Editing a nanobody against an MmcQ/YjbR family protein

The target is an MmcQ/YjbR family DNA-binding protein from Oscillospiraceae.

Target sequence: MTKEEYLEFCGNLGGAVLDSPFSDDFESVVARHSAGRKWFALVMKLGEKWVVNLKCEPLEADFLRKIYEGVIPAYHMNKTHWNTVFLDSDVPRAEIERMTLASFALTEKKIRTGKNREILPK

Starting nanobody: QVQLQESGGGLVQPGGSLRLSCAASGDIFNILLVGWYRQSPGKQRELVATIISSGYPPHVYSVKGRFTISRENAKNAWYLQMNSLKPEDTGVYYCHAVVRGAPASWGQGTQVTVSS

Predicted starting complex, target first:
Amino acid sequence: MTKEEYLEFCGNLGGAVLDSPFSDDFESVVARHSAGRKWFALVMKLGEKWVVNLKCEPLEADFLRKIYEGVIPAYHMNKTHWNTVFLDSDVPRAEIERMTLASFALTEKKIRTGKNREILPK
Amino acid sequence: QVQLQESGGGLVQPGGSLRLSCAASGDIFNILLVGWYRQSPGKQRELVATIISSGYPPHVYSVKGRFTISRENAKNAWYLQMNSLKPEDTGVYYCHAVVRGAPASWGQGTQVTVSS
Repeated sequence: MTKEEYLEFCGNLGGAVLDSPFSDDFESVVARHSAGRKWFALVMKLGEKWVVNLKCEPLEADFLRKIYEGVIPAYHMNKTHWNTVFLDSDVPRAEIERMTLASFALTEKKIRTGKNREILPK
Repeated sequence: QVQLQESGGGLVQPGGSLRLSCAASGDIFNILLVGWYRQSPGKQRELVATIISSGYPPHVYSVKGRFTISRENAKNAWYLQMNSLKPEDTGVYYCHAVVRGAPASWGQGTQVTVSS
């Protein structure tokens, strides 16, 4: 998956905005929630290769690192909750998309208490 | 832990419609996102549609305009409405859930065959 294809995917998600927040790095792109401004994806270069940093549940993060060469512990983020994913690797496009959607869901502004979940009508 | 069960697959002629269902059981209140994926013969699995229900209104994304994902609010069920079906839509369709505090869950899949 190319950097451009990945950014297009992120831009097509409802409630996502793309941003270049680094004054000394015009190539890196942050995908974040429009409502909460929290980052769910950081697209950057690692050496000569494009990567994306994504939030992941710790057990699933460990599993993905074992099955994909293109998934490693995050370079710039908490290594327990974030993975670095190589866009051009053994990781299929659908898996990159799935991991991005998981990161989006995990970083979305927290829902109210469990009582509010019960209030959501049928 | 969340268990997912797909249903509604089958054989349909080109131009026809199907509605797939994904029923969830177990720790359903921790489901943050549901998506549909498909795998066609000889091809890699691909994303079809997703709905993020942790906010209001929910965020919906669909790769193809012919396909619509929805949730029935009173039930632990998600639907994929597939219209104007083509032979290229043939494959196994999987429901997927992102679950807070647990690994993601997959259903076992339902076969969709579009053939004249």

All structures and outcomes here are computed predictions, not measurements.

Trial 1. S54→W/H96→E/R100→V/A104→N is predicted to weaken binding sharply. In the starting nanobody, our first baseline, S54 hydrogen-bonds to target E108, H96 rests against target R98, and the A104 backbone hydrogen-bonds to target E60, while R100 only grazes target E57. The variant cannot be placed reliably on the target, so there are no new contacts to show which edit is responsible.

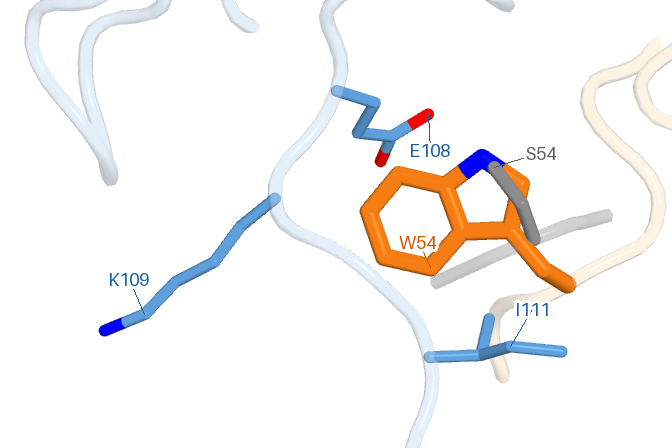
S54→W overlaid on the baseline pose near target E108, K109 and I111, with the old side chain gray, the new one orange and target residues blue. Here and below, any dashes link polar atoms that lie close in one sampled model; only those that persist from model to model count as bonds in the text.

Trial 2. P58→Y/P103→L is expected to help. In CDR2, P58 has no lasting contact, whereas Y58 lies against target F9, N12 and L13, taking over that patch from the nanobody's Y61. Nearby, binder Y56 gains contact with target G14. In CDR3, P103 merely brushes target E60, but L103 settles against both L59 and E60. Both larger side chains plausibly cover hydrophobic surface that proline cannot reach, though their contributions cannot be separated. The pair joins the baseline.

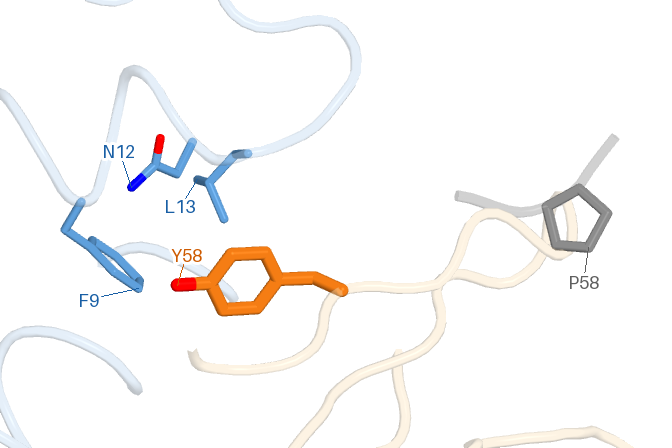
P58→Y beside target F9, N12 and L13, with the old binder overlaid on the new pose.

Trial 3. For T50→I/S53→Y/S54→Y/R100→L, the predicted effect is strongly negative. Beforehand, T50 sits against target L101 and S54 hydrogen-bonds to target E108, with S53 and R100 at the fringe of the interface. Afterward, no dependable binding pose emerges. Two adjacent tyrosines and a larger residue at 50 may crowd CDR2, but that is a guess, and all four edits are dropped.

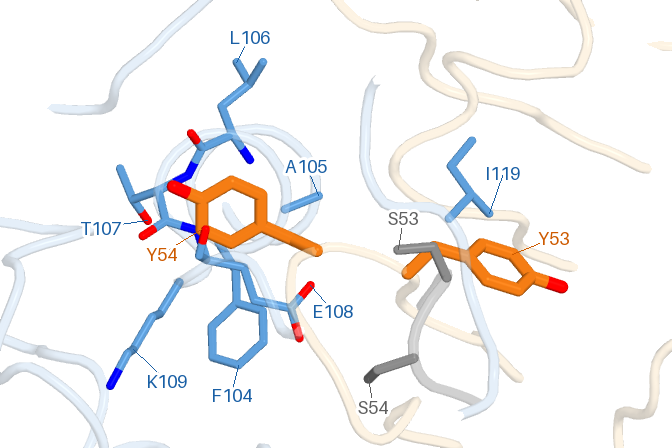
S53→Y and S54→Y overlaid on the baseline pose, near target F104 through K109.

Trial 4. F29→Y/I31→Q is expected to hurt considerably. Neither CDR1 position holds a steady contact with the target, before or after. The changes appear elsewhere: binder L33 loses target A105 and binder W106 loses target R98, although binder S53 gains a hydrogen bond to target E108. The edits may alter how CDR1 supports the binding surface, which would let them matter from outside the interface. The baseline stands.

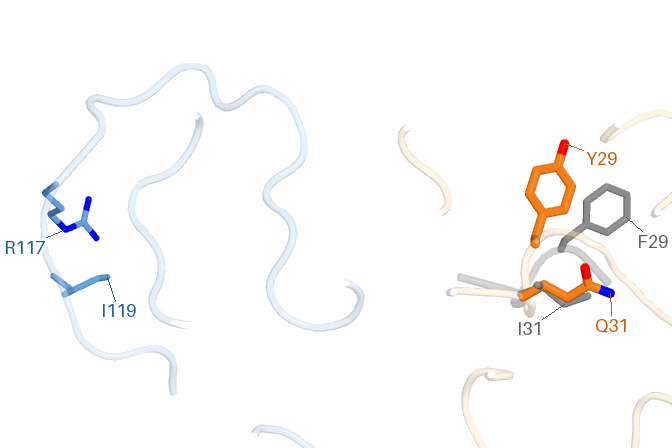
F29→Y and I31→Q, with target R117 and I119.

Trial 5. F29→S/G55→E is predicted to strengthen binding. Old and new residues alike lack any stable contact with the target. Elsewhere in the nanobody, I52 picks up target L101, and S54 gives up its hydrogen bond to target E108, which suggests that bond is dispensable. The contacts do not clearly explain the gain. Both edits are carried forward.

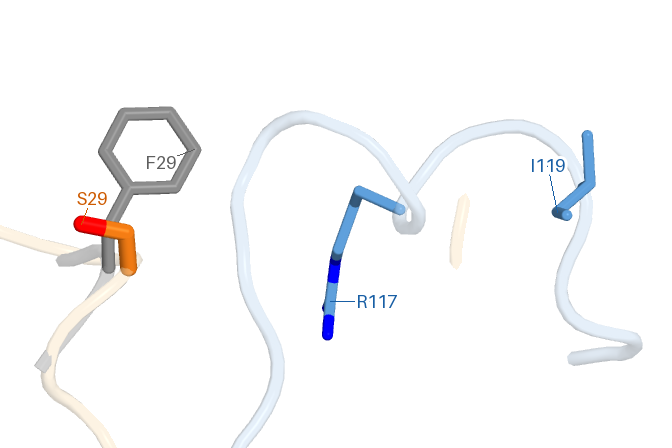
F29→S, with target R117 and I119.

Trial 6. L33→F/Y58→F has a large negative predicted effect. L33 lies on a target helix at L101 and A105, and F33 keeps both while adding target A102. F58 touches the same target residues as Y58: F9, N12 and L13. Binder I52 and L103 gain contacts, but binder L32 loses target A105 and binder L47 loses target E97. A bulky ring at 33 may unsettle its neighbors, or the hydroxyl at 58 may matter. Touching more of the target does not guarantee a better fit, and neither edit stays.

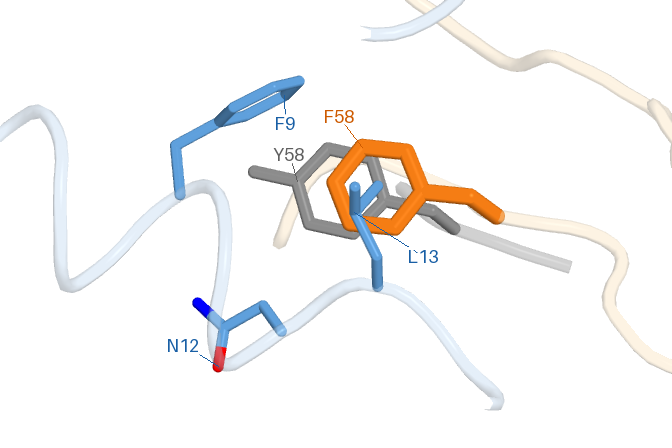
Y58→F beside target F9, N12 and L13.

Trial 7. L33→D/P57→A/Y58→L/A104→S is expected to hurt badly. P57 has no steady partner in the baseline, but the other three residues hold separate parts of the target: L101 and A105, the patch around F9, and E60. The variant has no trustworthy pose and is set aside. D33 is a reasonable suspect, since burying a carboxylate against leucine and alanine strips away its water without offering a polar partner.

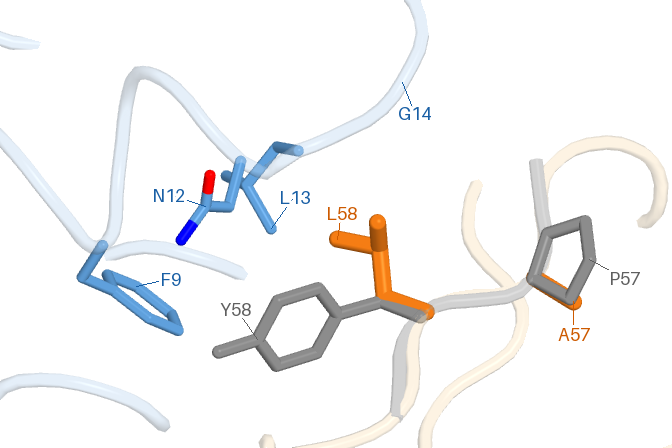
Y58→L and P57→A overlaid on the baseline pose, near target F9, N12, L13 and G14.

Trial 8. With L32→D/L33→G/S53→Y/A104→S, binding is predicted to weaken greatly. In the baseline, L32 and L33 together cover target L101, A105 and L106, while S53 skims target E108 and the A104 backbone bonds to target E60. No convincing complex is found for the variant. Trading one leucine for a charge and the other for no side chain probably dismantles the hydrophobic face of CDR1, though the other edits may contribute. None is kept.

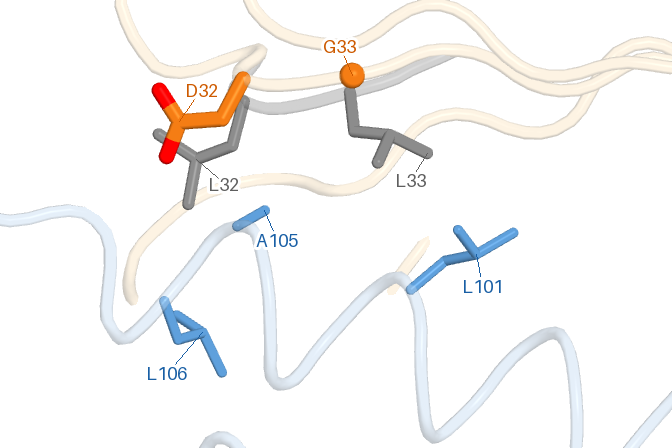
L32→D and L33→G overlaid on the baseline pose, beside target L101, A105 and L106.

Trial 9. The predicted effect of H96→E/L103→H is strongly negative. Like H96, E96 rests against target R98, and it adds a salt bridge. Where L103 lies against target L59 and E60, H103 touches L59 and F63 and hydrogen-bonds to E60. Binder I52 loses target L101. The new contacts look attractive and do not account for the result. Perhaps the polar bonds fail to repay the cost of pulling these groups out of water. The baseline keeps H96 and L103.

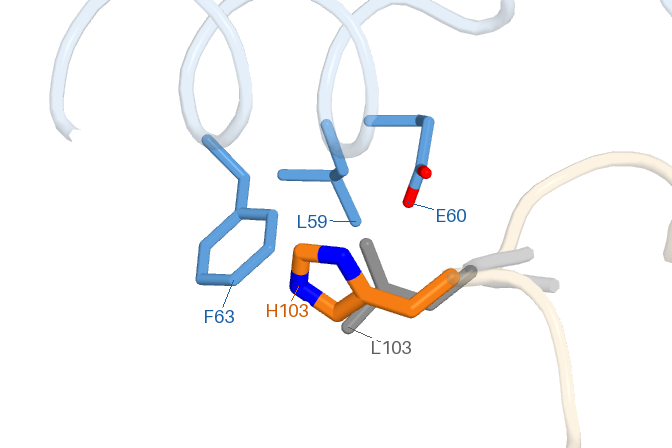
L103→H beside target L59, E60 and F63.

Trial 10. L33→R/H96→N/R100→G/A104→L is expected to hurt a great deal. The original residues meet the target at L101 and A105, at R98, faintly at E57, and at E60, respectively. The variant's placement is too uncertain to give new contacts. Arginine at 33 would bring a long, charged side chain onto nonpolar surface, and glycine at 100 could loosen CDR3, but neither is tested alone. The baseline is unchanged.

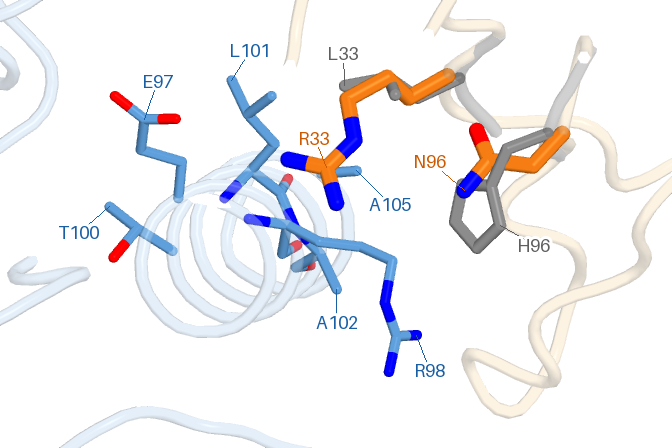
L33→R and H96→N overlaid on the baseline pose, near target R98, L101, A102 and A105.

Trial 11. L33→R/S53→D/Y58→K/L103→I is predicted to weaken binding severely. Charges replace both L33, which covers target L101 and A105, and Y58, which covers target F9, N12 and L13. D53 could also repel target E108, which S53 lightly touches, and I103 reshapes the side chain facing target L59 and E60. With no reliable pose, putting charge on two largely hydrophobic patches is only a likely explanation. The edits are discarded.

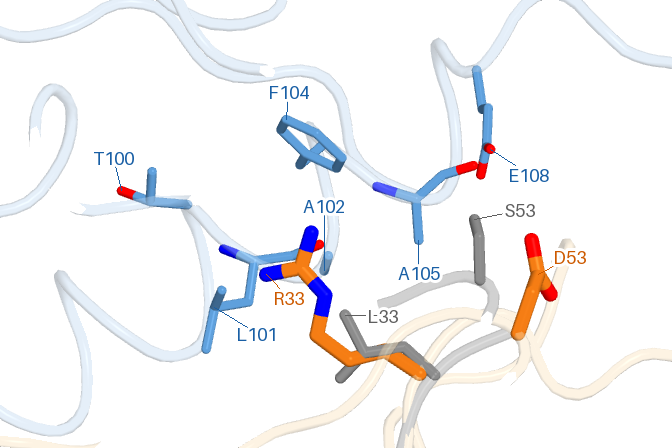
L33→R and S53→D overlaid on the baseline pose, near target L101, F104, A105 and E108.

Trial 12. T50→F/A102→Y is expected to hurt substantially. T50 touches target L101, while F50 reaches R98 as well, and the nanobody adopts a different pose. Binder position 102 only grazes target E57 as either alanine or tyrosine. A plausible reading is that phenylalanine is too large for the space threonine fills and forces the nanobody to sit differently, though Y102 may play a part. Neither edit is retained.

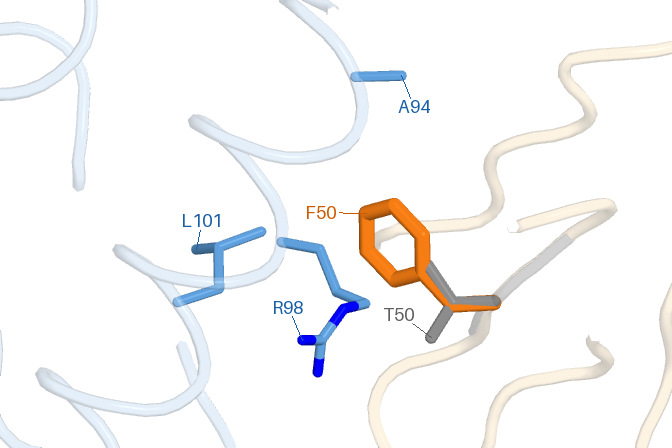
T50→F near target A94, R98 and L101, with the old binder overlaid on the new pose.

Trial 13. For Y58→A/L103→P, the predicted effect is large and negative. A58 holds none of the tyrosine's contacts with target F9, N12 and L13, and P103 loses target L59 and scarcely reaches E60. The pose shifts, with binder I52 leaving target L101 and binder Y56 leaving target G14. This mirrors trial 2 and supports the value of substantial side chains at one or both positions. Y58 and L103 remain.

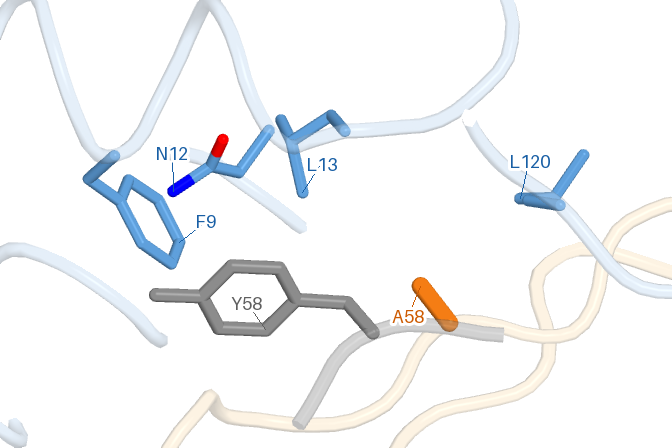
Y58→A, with target F9, N12, L13 and L120.

Trial 14. Y56→W/Y58→L is predicted to leave binding about the same. W56 lies over target G14 and G15, as Y56 does. L58 keeps target L13 and trades F9 and N12 for G14, while binder I52 loses target L101. Tyrosine at 58 therefore seems replaceable by another sizable hydrophobic residue, at least alongside W56, which makes L58 a less likely culprit in trial 7. Without a gain, the baseline stays.

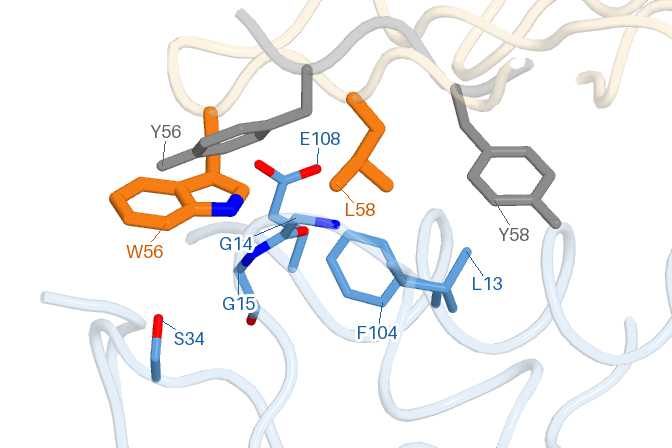
Y56→W and Y58→L near target L13, G14, G15 and F104, with the old binder overlaid on the new pose.

Trial 15. L32→I/S54→Y/P57→K/R100→I is predicted to strengthen binding. I32 preserves the leucine's contacts with target A105 and L106. Positions 54 and 57 have no steady partners before or after, and I100 brushes target L106 as well as the E57 that R100 grazed. The clearer changes involve unedited binder residues: Y56 gains a hydrogen bond to the target G14 backbone and contact with target F104, I52 moves from target L101 to A105, and L103 loses target E60. Replacing proline may let CDR2 seat Y56 better, but no single edit can take the credit. All four enter the baseline.

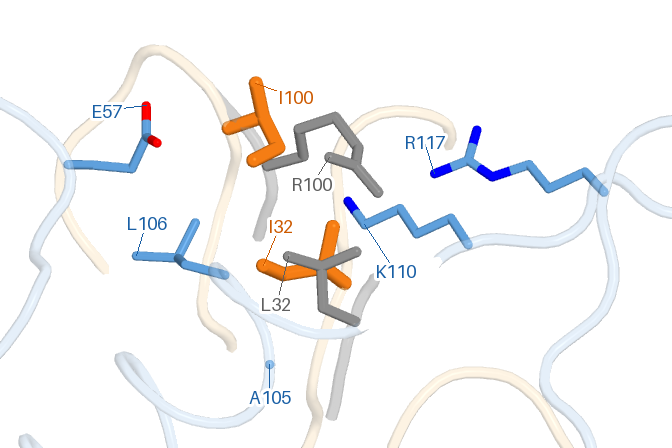
L32→I and R100→I, with target E57, A105 and L106.

Trial 16. S53→F/Y56→R/Y58→T/G101→Y is expected to hurt heavily. R56 loses the tyrosine's hold on target G14 and F104, and T58 loses target F9, N12 and L13. The pose shifts, and binder H59 takes over G14 and F104, apparently without making up the difference. Position 53 has no stable contact either way, and Y101 keeps glycine's backbone hydrogen bond to target E57. The loss of both CDR2 tyrosines is the likeliest cause, and the baseline holds.

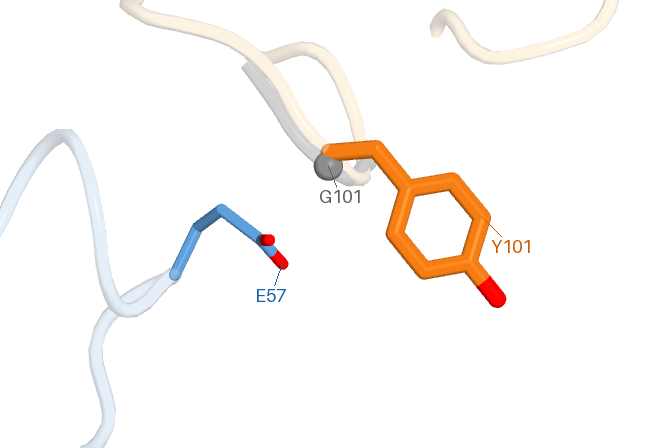
G101→Y beside target E57.

The best design is the one from trial 15, which is predicted to bind far better than the starting nanobody. It carries F29→S/L32→I/S54→Y/G55→E/P57→K/P58→Y/R100→I/P103→L, and its interface is modelled with confidence.

Final sequence: QVQLQESGGGLVQPGGSLRLSCAASGDISNIILVGWYRQSPGKQRELVATIISYEYKYHVYSVKGRFTISRENAKNAWYLQMNSLKPEDTGVYYCHAVVIGALASWGQGTQVTVSS

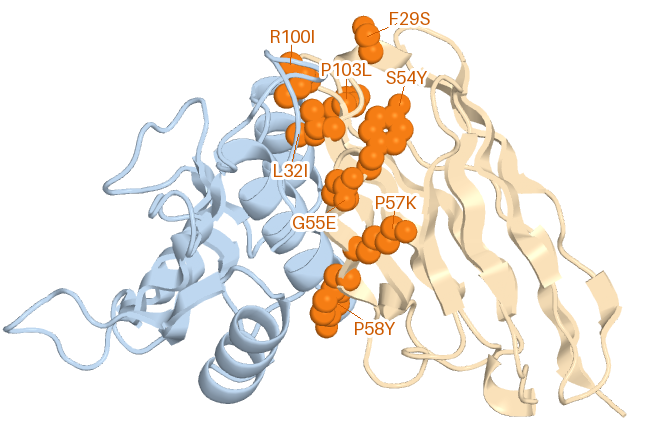
The final complex, with the target pale blue, the binder pale orange and side chains that differ from the start as orange spheres.

The predictions favor a binder that covers the target helix from R98 to L106 with mostly nonpolar side chains of moderate size. Binder I32 and L33 cover target L101, A105 and L106, binder L47 and T50 meet target L101, binder I52 meets target F104 and A105, and binder V98 meets target A102. Target R98 is surrounded by the rings of binder Y37, H96 and W106, with H96 also forming a hydrogen bond.

Around that core, the predictions favor an aromatic residue at binder position 56 over target G14, tyrosine at 58 against target F9, N12 and L13 (leucine is tolerated together with W56), and leucine at 103 against target L59 and F63. Binder G101 and A104 reach target E57 and E60 through backbone hydrogen bonds.

The features to avoid all come from combined edits, so each is an inference: charge, glycine or a large ring at binder position 33, extra bulk at 50, small or charged residues at 58, and polar replacements at 96 and 103 made together, even when they add a salt bridge. Positions outside the interface also deserve care, since editing them can move predicted binding in either direction.